Client: An arginine on one helix of my target, ribosomal protein L10e/L16 from the CS clade, is where several parts of my 90-residue minibinder meet.

The target sequence is: MPRRIKFRKAHKSMGFNETICPNTRQLAFGLYGIRAMEHCRIPARTLEAARRTLRRTIKKSAMLWIRVTPNVPVTSKPAEVRMGKGKGSLDYWAAPIRPGQVLFEMDRCSRNDVLAALHSIQSKMPIKLGFLEWS

The starting binder is: DDEYSEEEVKEALEALKELLEKKEKGEFTEEDLDEFLRVMDAFDLEEEQVRRRFRRMSGEEAERYLRILRKAPNPEDAFYFLLWKLLAVR

A model of the two together, with the target as the first chain:
């Protein structure tokens, strides 16, 4: 039984919906947002590609805010370098991402514009993205 | 189309290094900043924010950013980090 005291939970419906219910208190700047649905470290190069695609998909008059910064250095261990050797060499910088974290906010654009932009960048991102709307 | 060409990134990287070197040496001028922003036109910078950041930057801060660019195993990845961290994209 659900461990807990009630069935209500929980678990139910354990399947993830493709989009988690919006939490409008997460938006700080715009009426619309794109948020992460999974844990990830997103490389700075990947974030910039996504930002460029967003900027080009939404109209020039639209506002775009960036809520993440790729400030974590990520090391790698090349195949020829000893496995498990101390520190790997610095490879790239990435943004540490948690589920529910807002990545981008937009305004002065339509809801459909934001949804189109989300679909355009989804293939570039290593994680599933969700739509967020202020209401 | 969604990526910068290698030439664009290389040119931007060199321009950034040059500007930071001038800032470190105390030789920074507004003309240098104007030229940098012209080279960086493709990168969607928030120009006024970039100008404010460089005007406030100390020579010691500039040296730290230069060290990142010079010591990174892949300078292009360090450039993307600084693009988002130091340079205000819009």

How do they fit together?

Consultant: That residue is the target's Arg51, on an arginine-rich helix that also carries Glu48. The binder reaches it with its loops and helix 5, which continues across to target Tyr92 and Trp93. All structures here are predictions, and every binding outcome is computed from them rather than measured. Each mutant alters the binder and is compared with the baseline, the best design so far.

Client: What does p.Tyr80Ile do in helix 5?

Consultant: Computed binding stays about level. Tyrosine rests against target Ala44, Arg45 and Glu48, while isoleucine no longer reaches Arg45. Binder Leu83 also loses touch with target Glu48. The smaller hydrophobic side chain seems adequate, but the starting design remains the baseline.

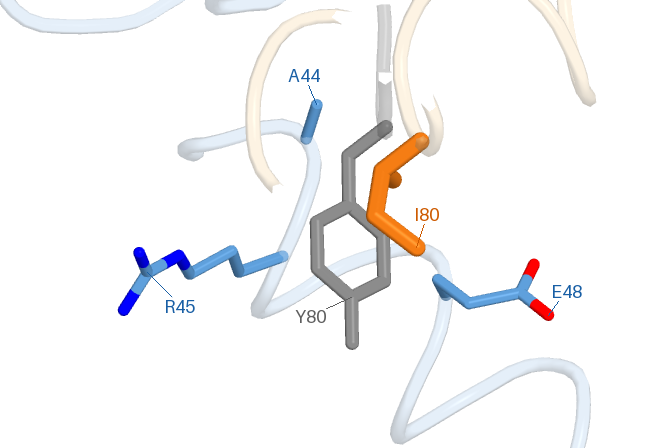
The p.Tyr80Ile site, with the old side chain in gray, the new one in orange, and target Ala44, Arg45 and Glu48 in blue. These views use one predicted model apiece and draw its polar contacts as dashes; some don't hold up in repeat predictions, and the text doesn't count them.

Client: And p.Asp2Glu, in the N-terminal loop?

Consultant: It is predicted to leave binding much the same and is not kept. Aspartate hydrogen-bonds to target Thr53 and forms a salt bridge with Lys124, whereas glutamate simply lies against that lysine. Those polar contacts appear dispensable.

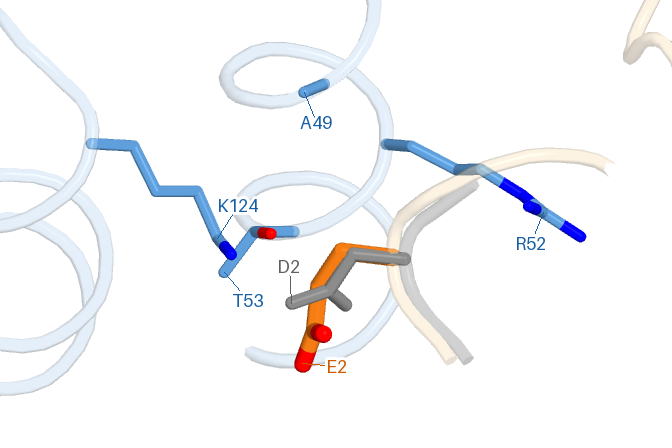
The p.Asp2Glu site with target Ala49, Arg52, Thr53 and Lys124.

Client: What about p.Leu87Gln, in helix 5?

Consultant: This mutant is predicted to bind better and becomes the baseline. Leucine has no stable target contact, but glutamine, whose amide both donates and accepts hydrogen bonds, engages target Glu48 and Arg51. The surroundings shift too: the backbone of binder Ala42 now bonds to target Arg52, and those of binder Phe43 and Asp44 to target Arg51. Binder Asp44 gives up its salt bridge to that arginine, and binder Glu3 its bond to target Arg52. The benefit may come from this wider rearrangement.

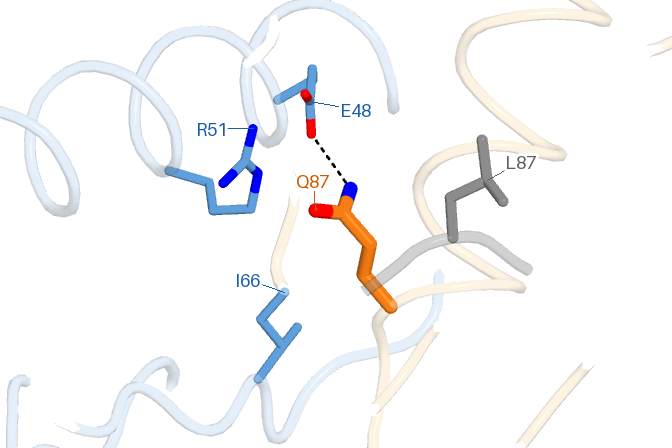
The p.Leu87Gln site, with the old binder overlaid on the new pose, beside target Glu48, Arg51 and Ile66.

Client: How does p.Leu19Val fare in helix 1?

Consultant: Predicted binding hardly moves, so leucine stays. Neither side chain makes a lasting target contact. Binder Trp84 and Lys85 pick up contacts with target Thr69, to no evident benefit.

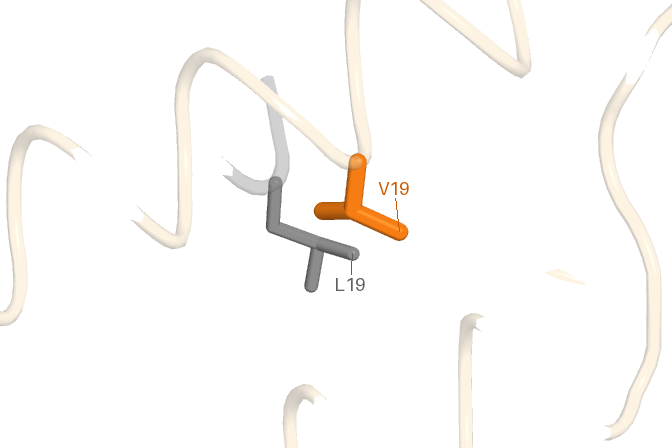
The p.Leu19Val site, with no target residue near enough to draw.

Client: What happens with p.Glu46Trp, in the loop after helix 2?

Consultant: Computed binding goes down sharply. In the baseline, glutamate forms salt bridges with target Arg51 and Arg55 and touches Leu64. Tryptophan exchanges these for contact with target Trp65, and binder Gln87 loses its bond to target Glu48. A bulky neutral ring probably cannot replace a negative charge beside those arginines.

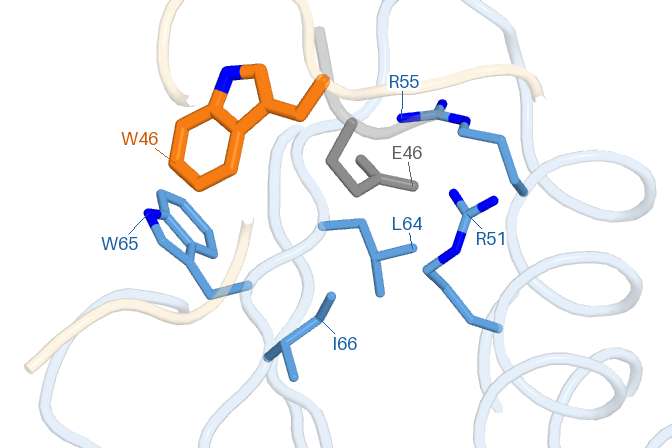
The p.Glu46Trp site with target Arg51, Arg55, Leu64, Trp65 and Ile66.

Client: And p.Glu46Lys, at the same position?

Consultant: It is predicted to bind far more weakly. The complex cannot be modelled reliably, so the lysine's contacts are unknown. Repulsion is plausible, since a positive charge replaces the partner of target Arg51 and Arg55.

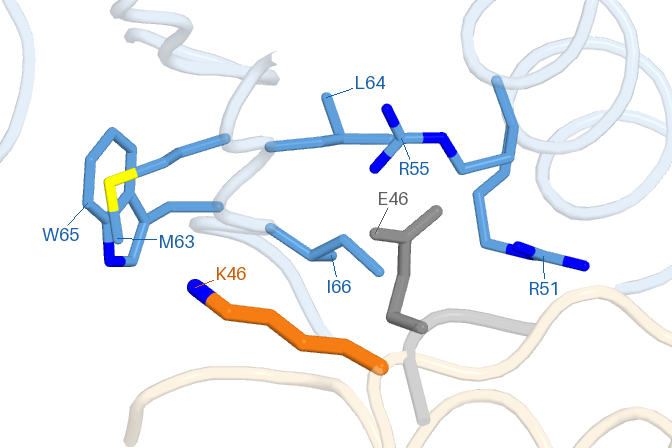
The p.Glu46Lys site with target Arg51, Arg55 and Met63 through Ile66.

Client: What comes of p.Lys85Tyr, in helix 5?

Consultant: There is no appreciable change in computed binding. Lysine only grazes target Thr69, and tyrosine settles against it more fully. The added contact apparently offers little, and the baseline stands.

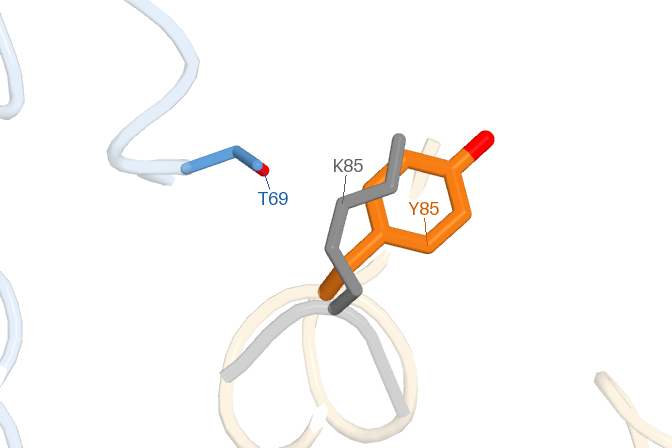
The p.Lys85Tyr site with target Thr69.

Client: How about p.Tyr80Arg?

Consultant: That mutation is predicted to impair binding severely. Arginine loses the tyrosine's packing against target Ala44, Arg45 and Glu48 and finds no stable partner. Binder Glu46 also loses its salt bridge to target Arg51. Since isoleucine is tolerated, the position probably needs hydrophobic packing, and a positive charge near target Arg45 may add to the cost.

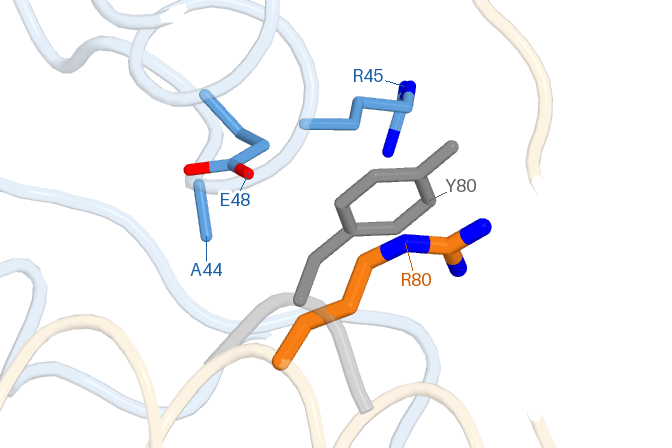
The p.Tyr80Arg site with target Ala44, Arg45 and Glu48.

Client: What does p.Ala42Glu do in helix 2?

Consultant: The mutant is predicted to bind about as well, and alanine stays. The backbone hydrogen bond to target Arg52 survives, while the one to Arg56 disappears. Glutamate forms no salt bridge, so merely placing an acid near arginines seems insufficient.

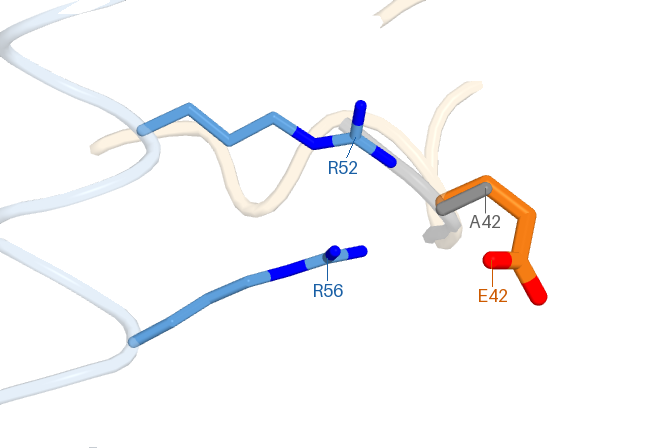
The p.Ala42Glu site with target Arg52 and Arg56.

Client: And next door, p.Phe43Arg?

Consultant: It is predicted to diminish binding. The backbone still bonds to target Arg51, but the new side chain brings positive charge close to target Arg52. That repulsion is a likely cause. Elsewhere, binder Lys85 gains a hydrogen bond to target Asn71, and binder Asp2 loses packing against target Lys124.

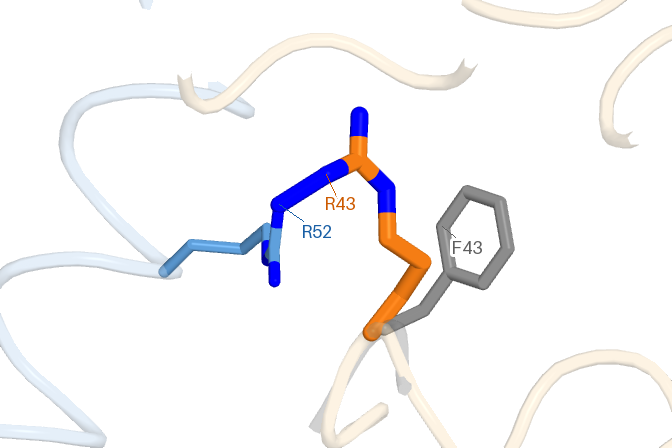
The p.Phe43Arg site with target Arg52.

Client: What is the outcome of p.Glu46Phe?

Consultant: This mutant is predicted to bind much worse. Phenylalanine lies against target Arg51, Arg55, Leu64 and Ile66, but the salt bridges vanish, as does the bond from binder Gln87 to target Glu48. Even broad packing appears a poor substitute for the acid.

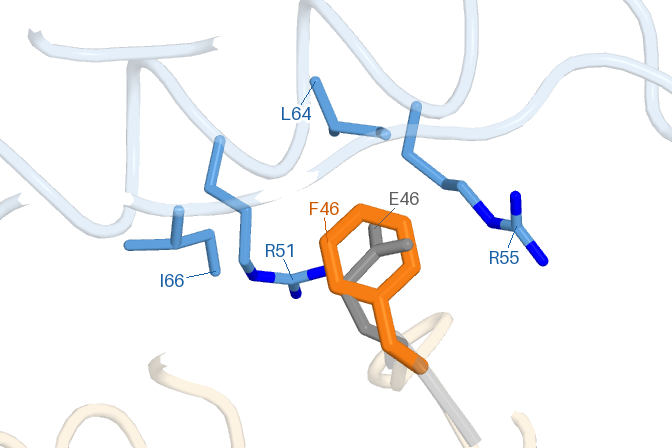
The p.Glu46Phe site with target Arg51, Arg55, Leu64 and Ile66.

Client: How does p.Gln87Thr compare?

Consultant: Computed binding is essentially unchanged, so glutamine stays. Threonine gives up the hydrogen bonds to target Glu48 and Arg51 and just brushes Ile66, while binder Glu46 loses its bridge to target Arg51. New hydrogen bonds may compensate: binder Tyr4, Gln49 and Trp84 reach target Arg51, the Leu64 backbone and Glu48, respectively. Glutamine's particular bonds therefore seem replaceable.

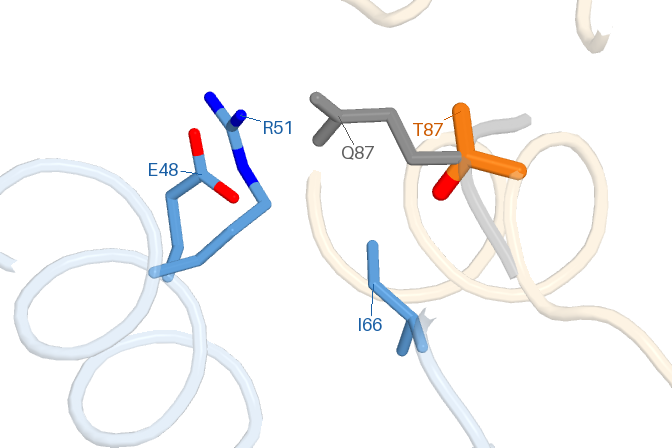
The p.Gln87Thr site with target Glu48, Arg51 and Ile66.

Client: What about p.Val89Tyr, in the C-terminal loop?

Consultant: Predicted binding holds steady, and valine is retained. Both residues touch target Phe29 and Trp65 and pair backbone to backbone with Ile66, though tyrosine loses contact with Arg67. A main-chain bond can survive a side-chain swap, which may explain the tolerance.

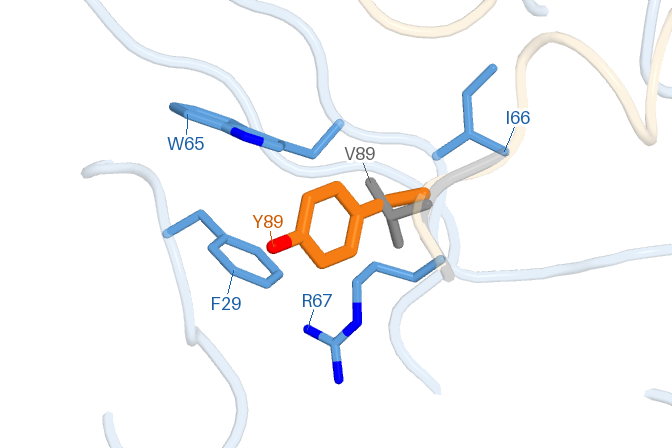
The p.Val89Tyr site with target Phe29, Trp65, Ile66 and Arg67.

Client: And p.Leu83Lys, in helix 5?

Consultant: Computed binding goes down steeply. Lysine keeps leucine's contact with target Glu48 and even adds a salt bridge, so the local contacts do not explain the drop. Among the changes farther away, binder Ile68 and Ala78 both lose contact with target Trp93, suggesting that the binder may sit less favorably overall.

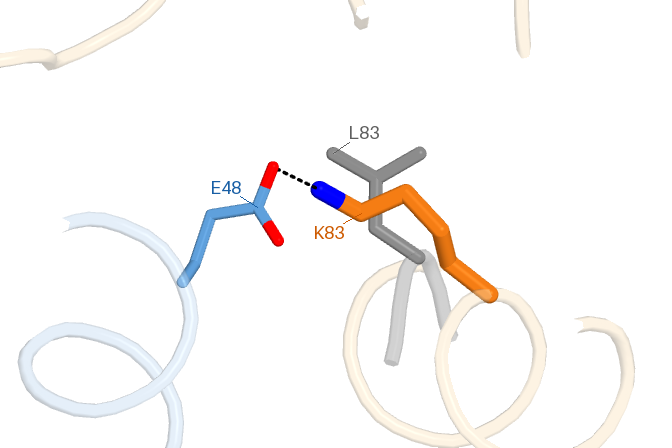
The p.Leu83Lys site with target Glu48.

Client: What does p.Asp77Glu do in that helix?

Consultant: It is predicted to improve binding and joins Gln87 in the baseline. Aspartate lies against target Asp91 and Tyr92, putting like charges close together. Glutamate, longer by a methylene group, still touches target Tyr92 and forms a salt bridge with Arg45, a pairing that aspartate makes in the starting design but lacks once binder Gln87 is present. The extra reach probably moves the charge toward a better partner.

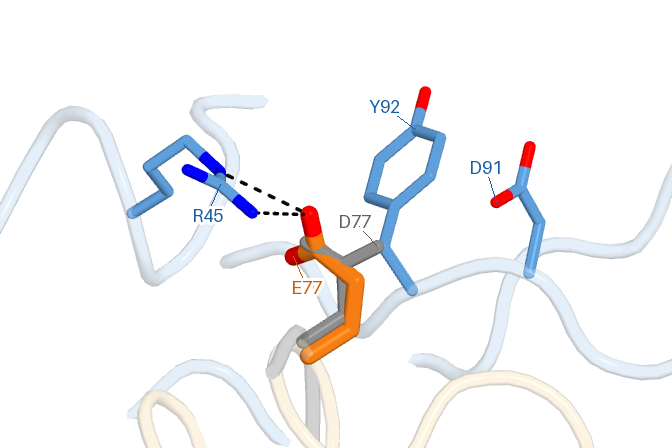
The p.Asp77Glu site with target Arg45, Asp91 and Tyr92.

Client: How does p.Glu46Phe fare on this baseline?

Consultant: Again it is predicted to impair binding greatly. The ring touches target Arg51, Arg55, Leu64 and Ile66 at the expense of the salt bridges. Binder Gln87 loses its bond to target Glu48, and binder Val89 its contact with target Arg67. The preference for an acid seems to hold in both backgrounds.

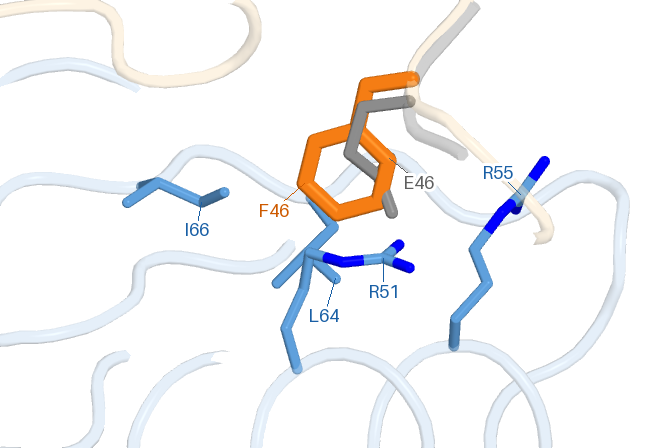
The p.Glu46Phe site amid target Arg51, Arg55, Leu64 and Ile66.

Client: What happens with p.Trp84Ile, in helix 5?

Consultant: The mutant is predicted to bind far more tightly and becomes the baseline. Tryptophan touches target Leu47, Glu48, Arg51, Ile66, Val68, Pro70 and Phe104, and hydrogen-bonds to the Val68 backbone. Isoleucine retains only the packing against Leu47, Glu48, Ile66 and Pro70. Contacts alone do not account for the gain, but a compact, branched side chain may fit this largely hydrophobic patch with less strain.

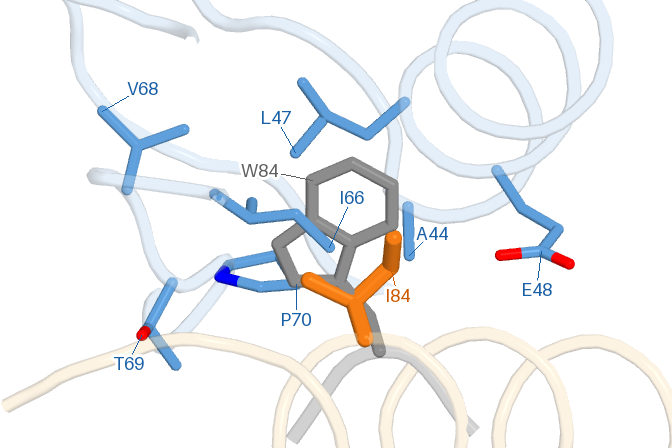
The p.Trp84Ile site with target residues including Leu47, Glu48, Ile66, Val68 and Pro70.

Client: Which design comes out best overall?

Consultant: The one carrying p.Leu87Gln, p.Asp77Glu and p.Trp84Ile. It is predicted to bind far better than the starting design, and its interface is modelled with confidence.

Its sequence is: DDEYSEEEVKEALEALKELLEKKEKGEFTEEDLDEFLRVMDAFDLEEEQVRRRFRRMSGEEAERYLRILRKAPNPEEAFYFLLIKLQAVR

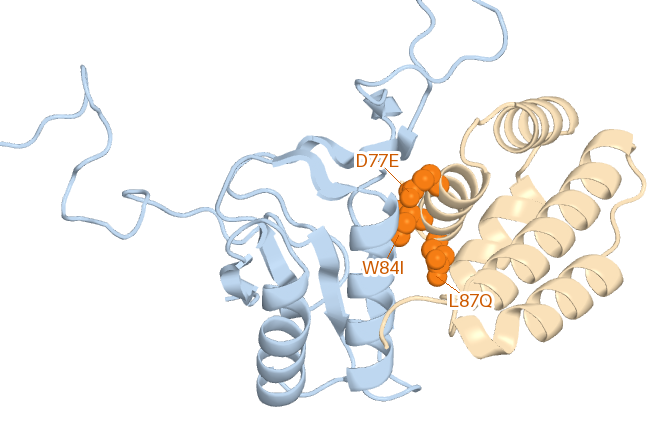
The whole final complex, with the target in pale blue, the binder in pale orange, and the changed side chains Glu77, Ile84 and Gln87 as orange spheres.

Client: So what does this target want from a binder?

Consultant: The predictions favor acids that reach the target's arginines: binder Glu46 for target Arg51 and Arg55, and binder Glu77 for target Arg45. Along helix 5 they favor a hydrophobic face, with tyrosine or isoleucine at 80, leucine at 83 and, above all, isoleucine over tryptophan at 84. At binder position 87, polar glutamine does better than leucine, and threonine serves about as well as glutamine.

The modelled interface also has binder Ile68 and Phe81 against target Trp93, and backbone bonds from binder residues 42 to 44 to the target's arginines and from binder Val89 to target Ile66. Binder positions 2, 19, 42, 85 and 89 tolerate the substitutions tried.

The predictions disfavor replacing binder Glu46 with an aromatic residue or lysine, and placing positive charge at binder positions 43, 80 or 83, even where it adds a salt bridge.